# Shaping a minibinder for an AraC family regulator

The target is an AraC family transcriptional regulator from Marinobacter, and the sequence used here may be just one domain of it. The binding site is a surface made mostly of β-strands, bordered by a loop and a helix.

Target sequence: MYPVLLLIILLAVSGPGYGQSAESVAGAAGLDADIASLEAEVAQLGQSVFSLEEELLHPADTRVEIFVSLPGRSALAPDSLVLHIDGQPVSSHLYSLRERTALQEGGVQRIYIGNLALGSHQLQASLTAQAANDRFVRHDTTFTFRKRRGETRLKLLLDAPAPAHEPVITLRELK

Starting binder, 72 residues: MNEEEFQQLMYKALSKTMPPEEAKEEGKRIGRIFYSAGSPEEALELLKVLKKYFTPEHYEELEREFMELMNQ

This is the structural model for those sequences.
């Protein structure tokens, strides 16, 4: 539709011929076939452009998502979580009471979505939380992970396991 | 600047958008978080998160007062 309208405008601008003749009728049949072929090519190009736009925005081969969860029966109540990848801040979050309750009830939070180059990356996680007896704690940990072609989904498990109830952050790749 | 001074800064800012008792408790919690930051850069990243809780005008006032307290 769009290219056909453009062609009609161009022909009108160039003076497409108040003198259409019987010869033009025979050429019009060939023109109709050419227009149909061009429309098919434009439709295929349009599909290719949409596919390219999706890949440019969120390329699946380099996509990384990071999720946060607490294991069941965890006594940890997160206060904040700050993430750096390769030394760059990528996410910072302050937890409300409602959010902490949702995580403690088994909820999962997506804290990061983005794209990373293939190869090795460093993930730094800085957690503040309340542990057993409402003790305020800070825990920093650093992980190395390898970004391979394809979607990468990582989960940060935040826990304060008995008996010490010291905060622990573990990183797990989701299949 | 000490944690109590920061808590009063947060209380002042939060009380513009929430009841005083909530603002006091939230101010204490945020103060503990900020004073646990491992670097000034980490604290500033956490401050940016507060932007969504305030109007632009309230956030700019909060940011200015925070920077002044850091320079004491």
């Amino acid at each position: 539709m769009y290219p056909v309208l453009l062609l009609i405008i161009l022909l009108a601008v160039s003076g497409p011929g108040y003198g259409q003749s019987a010869e033009s009728v025979a050429g019009a049949a060939g023109l109709d076939a050419d227009i149909a072929s061009l429309e098919a090519e434009v439709a295929q190009l349009g599909q290719s452009v949409f596919s390219l736009e999706e890949e440019l925005l969120h390329p699946a081969d380099t996509r990384v998502e990071i999720f946060v969860s607490l294991p069941g029966r965890s006594a940890l109540a997160p206060d904040s979580l700050v993430l750096h990848i390769d030394g760059q801040p990528v996410s910072s979050h302050l937890y409300s009471l409602r959010e902490r309750t949702a995580l403690q009830e088994g909820g999962v939070q997506r804290i990061y979505i983005g794209n990373l180059a293939l190869g090795s990356h460093q993930l730094q996680a800085s957690l503040t939380a309340q542990a057993a007896n409402d003790r305020f704690v800070r825990h920093d940990t650093t992980f190395t992970f390898r970004k391979r072609r394809g979607e990468t989904r990582l989960k940060l498990l935040l826990d304060a396991p008995a008996p010490a109830h010291e905060p622990v952050i573990t990183l797990r790749e989701l299949k | 600047m000490n944690e109590e001074e920061f808590q009063q800064l947060m209380y002042k800012a939060l009380s513009k958008t929430m009841p005083p008792e909530e603002a006091k408790e939230e101010g204490k919690r945020i103060g503990r978080i900020f004073y646990s930051a491992g670097s000034p850069e980490e604290a500033l990243e956490l401050l940016k998160v507060l932007k969504k809780y305030f109007t632009p005008e309230h956030y700019e006032e909060l940011e200015r007062e925070f920077m002044e307290l850091m320079n004491q």

Nothing here was measured: every structure and every effect on binding comes from a prediction model.

The binder meets the site with two helices. From helix 2, R29 forms a salt bridge with target D79, while R32, I33 and S36 rest against target F136. From helix 3, E42 pairs with target R138, E45 lies on target P89, and L46, V49 and L50 gather around target L94. Substitutions are always in the binder, and each round is compared with the running best.

## The edges near target F136 and P89

Round 1 changes S to K at position 36. The short version: likely much worse binding. S36 packs against target F136, and its backbone hydrogen-bonds to target R138. With lysine, the model cannot place the binder reliably, perhaps because a positive charge now sits near that arginine.

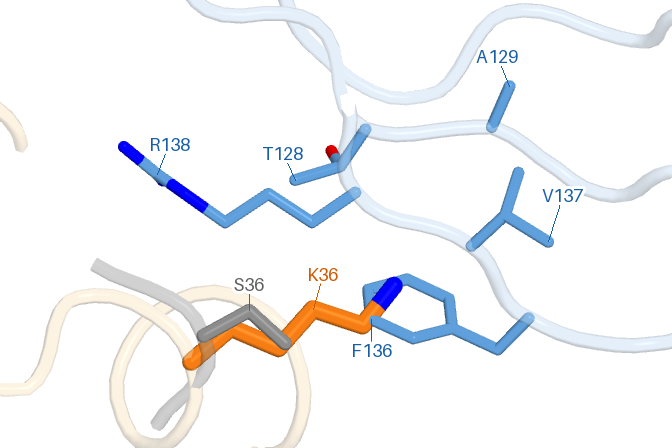
S to K at position 36, overlaid on the earlier pose near target F136 and R138, with the old side chain gray, the new one orange and target residues blue. In every panel, a dashed line is a polar contact in that particular model; the discussion ignores those that don't recur across predictions.

Round 2 changes G to P at position 38 and E to K at position 45. Predicted binding deteriorates sharply, and no dependable complex emerges. G38, in a loop, only grazes target R138, while E45 lies on target P89. Proline restricts the backbone and lysine reverses a charge, so either could be responsible.

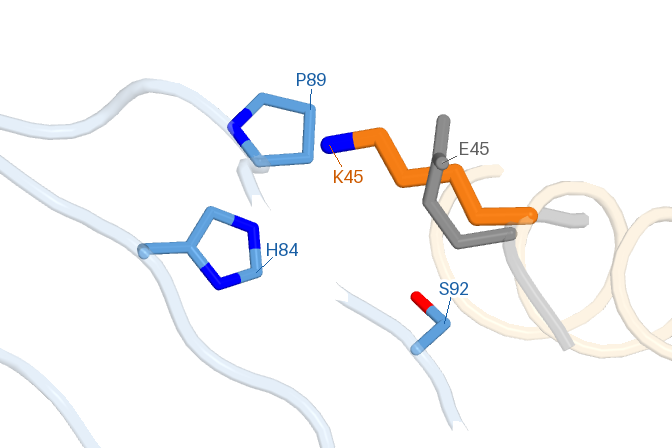
E to K at position 45, overlaid on the earlier pose near target H84, P89 and S92.

Round 3 tests S to F at position 36 with E to L at position 45. The computed verdict is a gain, and both substitutions are carried forward. Each position keeps its contacts, but nonpolar side chains now face target F136 and P89, which plausibly suits those rings better. Binder L46 also picks up target S80, while binder E42 comes near the like-charged target D140. The two substitutions share the credit.

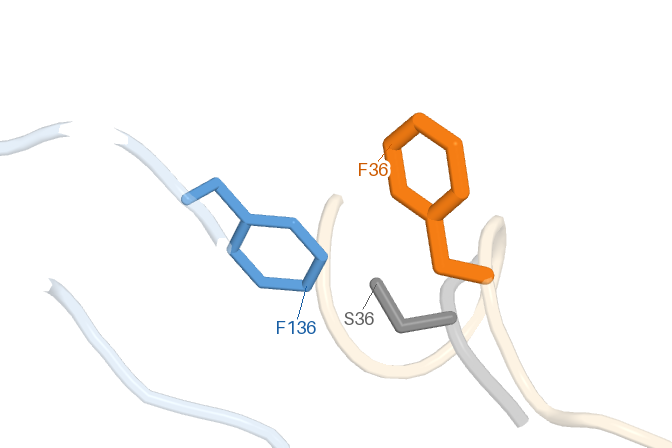
S to F at position 36 beside target F136, with the old binder overlaid on the new pose.

## The charged contacts and the supporting helix

Round 4 changes R to Y at position 29 and L to E at position 46. Here, predicted binding gets much worse, with no trustworthy pose. R29 supplied the salt bridge to target D79 and a hydrogen bond to the backbone of target Y95, and L46 covered target S80, V82 and L94. Losing an ion pair and putting a charge on a largely nonpolar patch could each be costly.

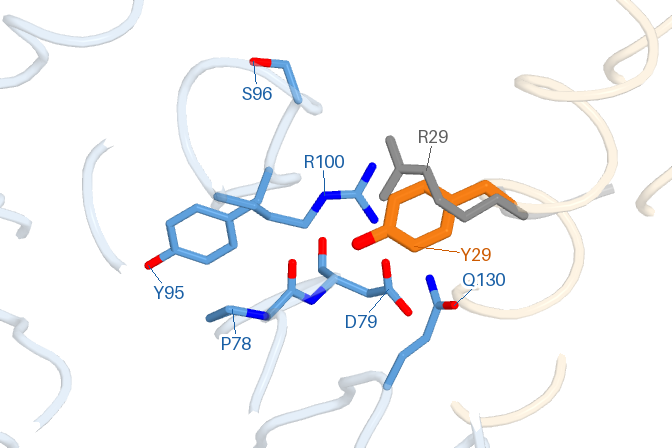
R to Y at position 29, overlaid on the earlier pose near target D79, Y95 and R100.

Round 5 changes F to Y at position 36 and E to L at position 42. In short, binding is likely far weaker, and the binder's placement becomes uncertain. Tyrosine adds a hydroxyl to the ring that lay on target F136. Leucine ends any repulsion from target D140 but cannot form the salt bridge with target R138. The two effects cannot be separated here.

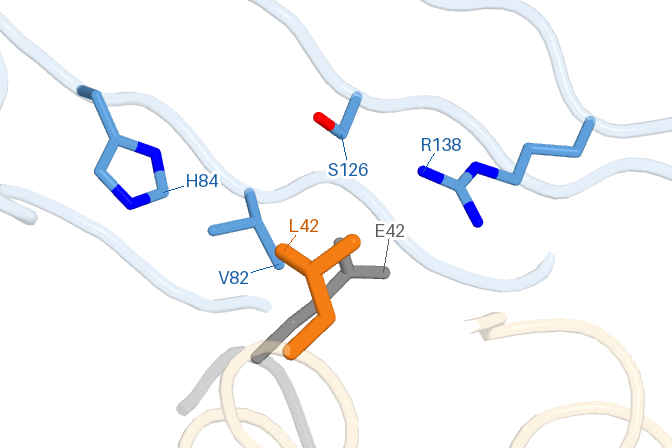
E to L at position 42, with target V82, H84, S126 and R138.

Round 6 changes T to I at position 17. Modelled binding improves, and this variant becomes the running best. Neither residue, on helix 1, makes lasting contact with the target, so the contacts do not explain the gain. Isoleucine may stabilize the binder's own fold.

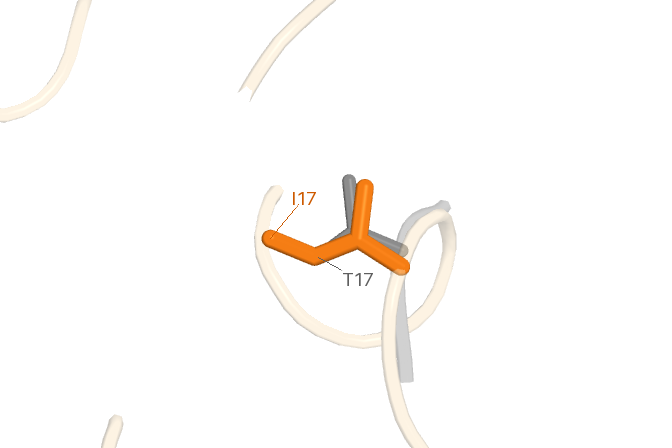
T to I at position 17, with no target residue close enough to be drawn.

## Along the target's strands

Round 7 tests R to F at position 32 with V to A at position 49. The prediction is a large loss. F32 still lies on target F136, but binder F36 shifts from that ring to target V137 and R138. A49 keeps target S92 and loses the valine's contact with target L94. A new backbone hydrogen bond from binder L45 to target S92 apparently does not compensate.

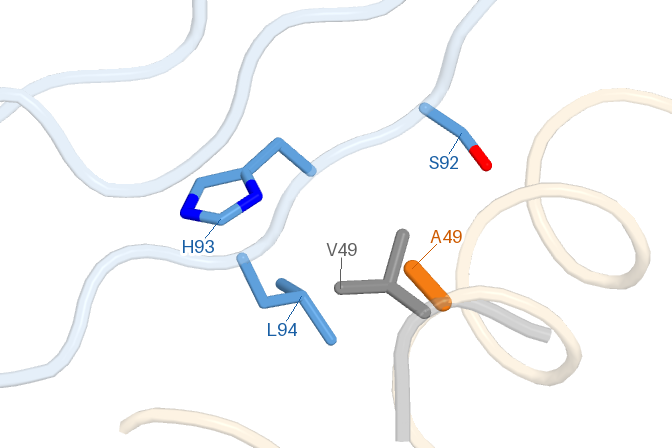
V to A at position 49 near target S92, H93 and L94, with the old binder overlaid on the new pose.

Round 8 changes S to A at position 15 and L to K at position 45. With this pair, expected binding gets far worse, and the model settles on no pose. S15 had no stable target contact, whereas L45 covered target P89. Lysine at 45 has now appeared in two heavy losses, which makes it suspect, though it was never tested alone.

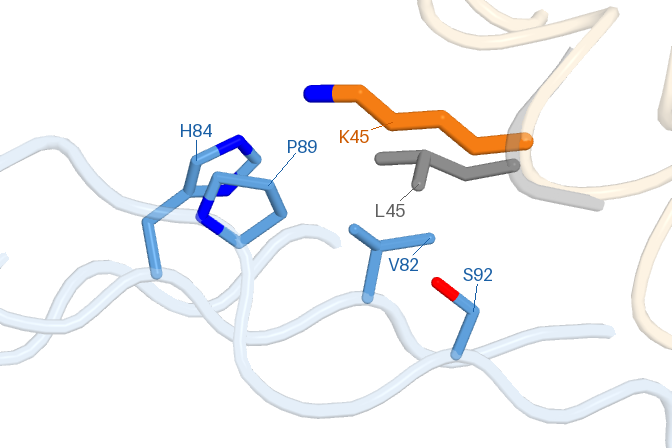
L to K at position 45, overlaid on the earlier pose near target V82, H84, P89 and S92.

Round 9 changes F to L at position 36. The upshot is likely worse binding. Leucine still touches target F136, but the backbone hydrogen bond to target R138 disappears. Being nonpolar seems insufficient: phenylalanine's flat ring may seat this end of the helix better.

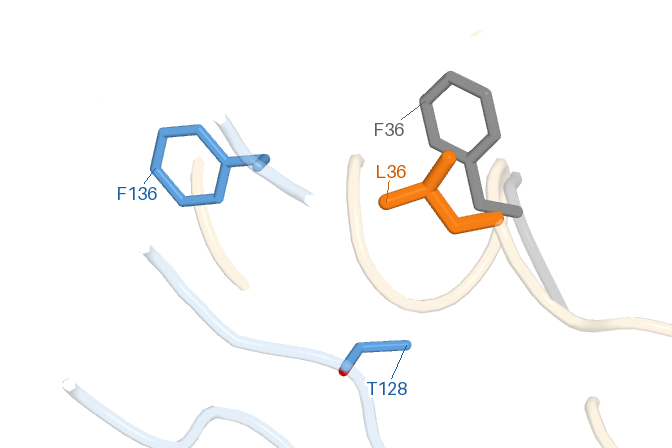
F to L at position 36, with target T128 and F136.

## Around target R138

Round 10 changes A to P at position 37. Computed binding deteriorates severely, leaving no credible complex. A37 merely brushes target R138, so the cause probably lies in the backbone. Proline lacks an amide hydrogen and may distort the turn right after binder F36.

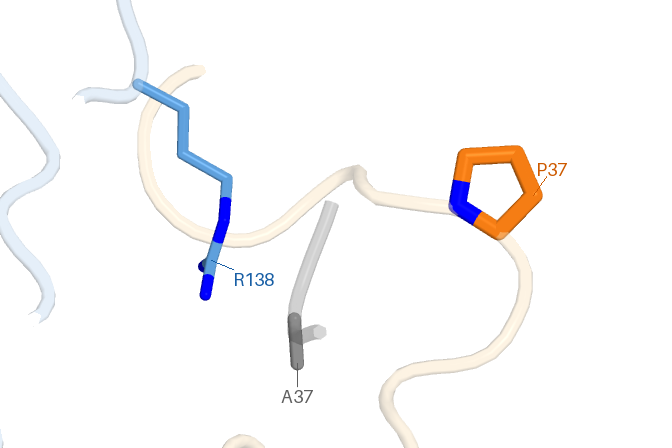
A to P at position 37, overlaid on the earlier pose beside target R138.

Round 11 tests E to Q at position 42. The predicted verdict is a heavy loss. Glutamate packed against target V82 and formed a salt bridge with target R138. Glutamine instead hydrogen-bonds to target S126 and R138, and binder R29 loses its packing on target R100. Since the two side chains are nearly the same size, the negative charge appears to be what matters, as round 5 also hints.

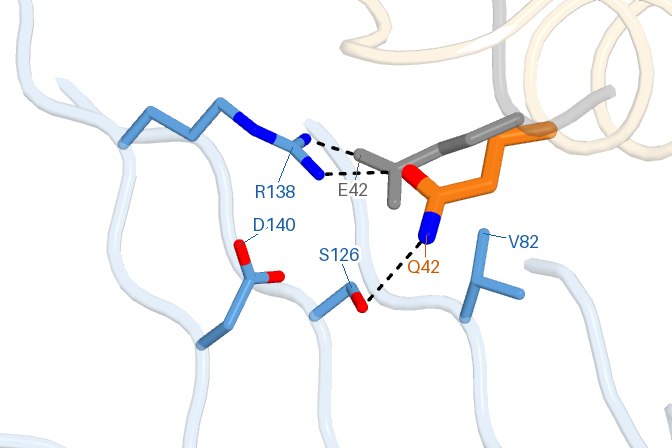
E to Q at position 42, with target V82, S126, R138 and D140.

## Around target L94 and D79

Round 12 changes V to F at position 49. This time, predicted binding stays about where it was, and valine is retained. The ring keeps target L94 and trades packing on target S92 for H93, while the backbone of binder L45 bonds to S92. There seems to be room for bulk here, but little reward.

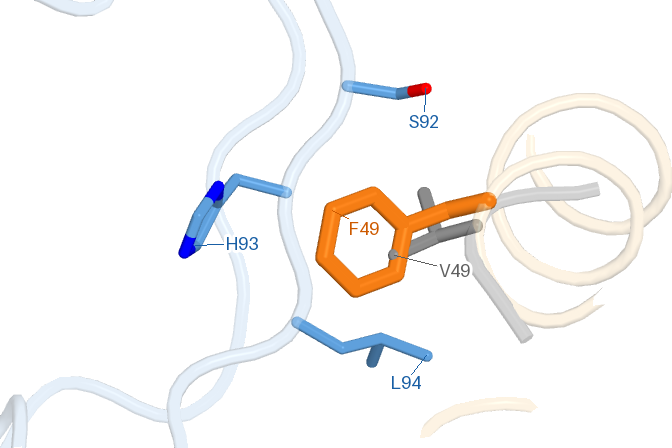
V to F at position 49, with target S92, H93 and L94.

Round 13 changes I to M at position 33 and L to F at position 46. Put briefly, binding is likely much poorer, and no reliable pose is found. I33 lay against target D79 and L94, and L46 against target S80, V82 and L94. A longer or bulkier side chain may crowd this central region, though either substitution could be the cause.

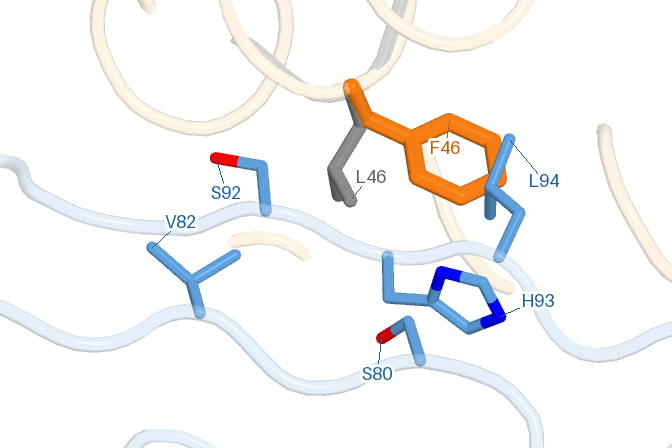
L to F at position 46, overlaid on the earlier pose near target S80, V82 and L94.

Round 14 changes I to V at position 33 and V to N at position 49. Predicted binding improves, and both join the running best. V33 keeps target D79 but gives up L94. N49 packs on target H93 and L94 and hydrogen-bonds to the backbone of target S92 and L94. An amide can both donate and accept hydrogen bonds, which suits exposed strand backbone.

Elsewhere, binder E26 and R29 reach target L97, and the backbone of binder L45 bonds to target S92. Binder R29 stops packing on target R100, and binder L46 leaves target L94. The asparagine's bonds are an attractive explanation, but neither substitution is isolated.

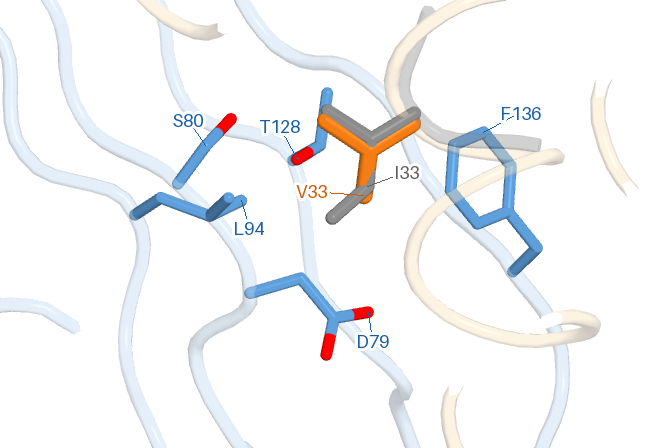
I to V at position 33, with target D79, S80, L94, T128 and F136.

Round 15 tests L to Q at position 45 with N to Y at position 49. The model's verdict is a loss. Q45 stays on target P89 but lacks the backbone bond to target S92. Y49 keeps the packing and the bond to the target L94 backbone, and trades the S92 bond for one to target H93. Binder L46 regains target L94, while binder R29 loses target L97. Losing both links to S92 may explain the decline.

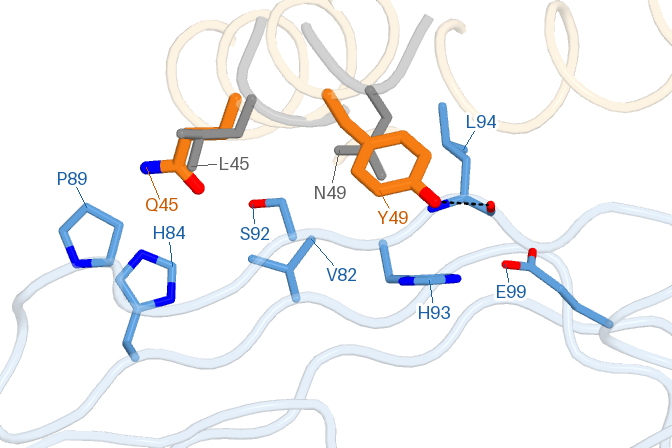
N to Y at position 49 and L to Q at position 45, with target residues including P89, S92, H93 and L94.

Round 16 changes R to E at position 29 and A to G at position 37. As for this pair, expected binding gets far worse, and the pose is unresolved. Glutamate would put a negative charge where arginine paired with target D79, and glycine may loosen the loop beside target R138. Repulsion is a plausible cause, but unproven.

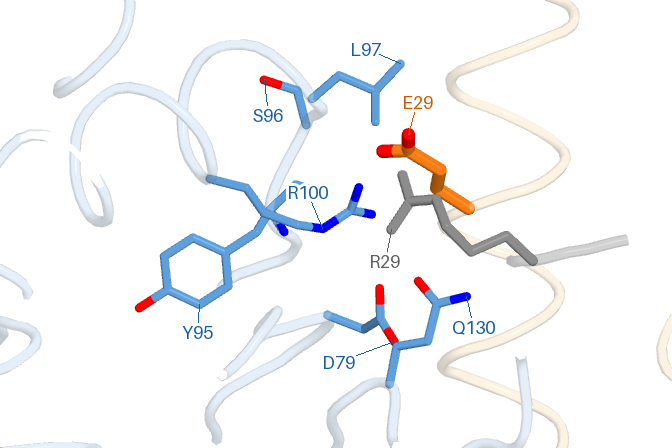
R to E at position 29, overlaid on the earlier pose near target D79, Y95, L97 and R100.

## What this target wants

The overall best comes from round 14. It carries I17, V33, F36, L45 and N49, has a confidently modelled interface, and is predicted to bind far better than the starting design.

Final binder: MNEEEFQQLMYKALSKIMPPEEAKEEGKRIGRVFYFAGSPEEALLLLKNLKKYFTPEHYEELEREFMELMNQ

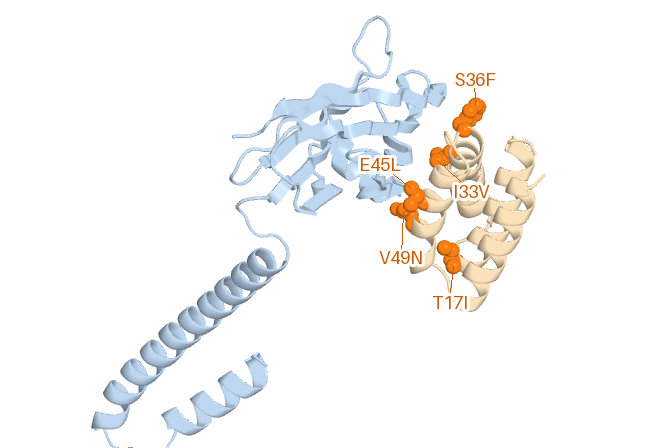
The final complex, with the target pale blue, the binder pale orange and the side chains that differ from the start as orange spheres.

The predictions favor two salt bridges: binder R29 to target D79, and binder E42 to target R138. The evidence is more direct at 42, where even glutamine is a poor replacement.

They also favor phenylalanine at binder position 36 against target F136, leucine at 45 on target P89, and leucine at 46 over target S80 and V82. Binder I30 and L50 cover target L94. Valine at 33 together with asparagine at 49, whose amide bonds to the target backbone, is the best combination tried at those positions. Away from the interface, isoleucine is preferred to threonine at 17.

The clearest substitutions to avoid are lysine or leucine at 36, proline at 37 and glutamine at 42. Lysine at 45, charge or extra bulk at 46, and replacement of R29 also look unfavorable, although each was tested only alongside another substitution.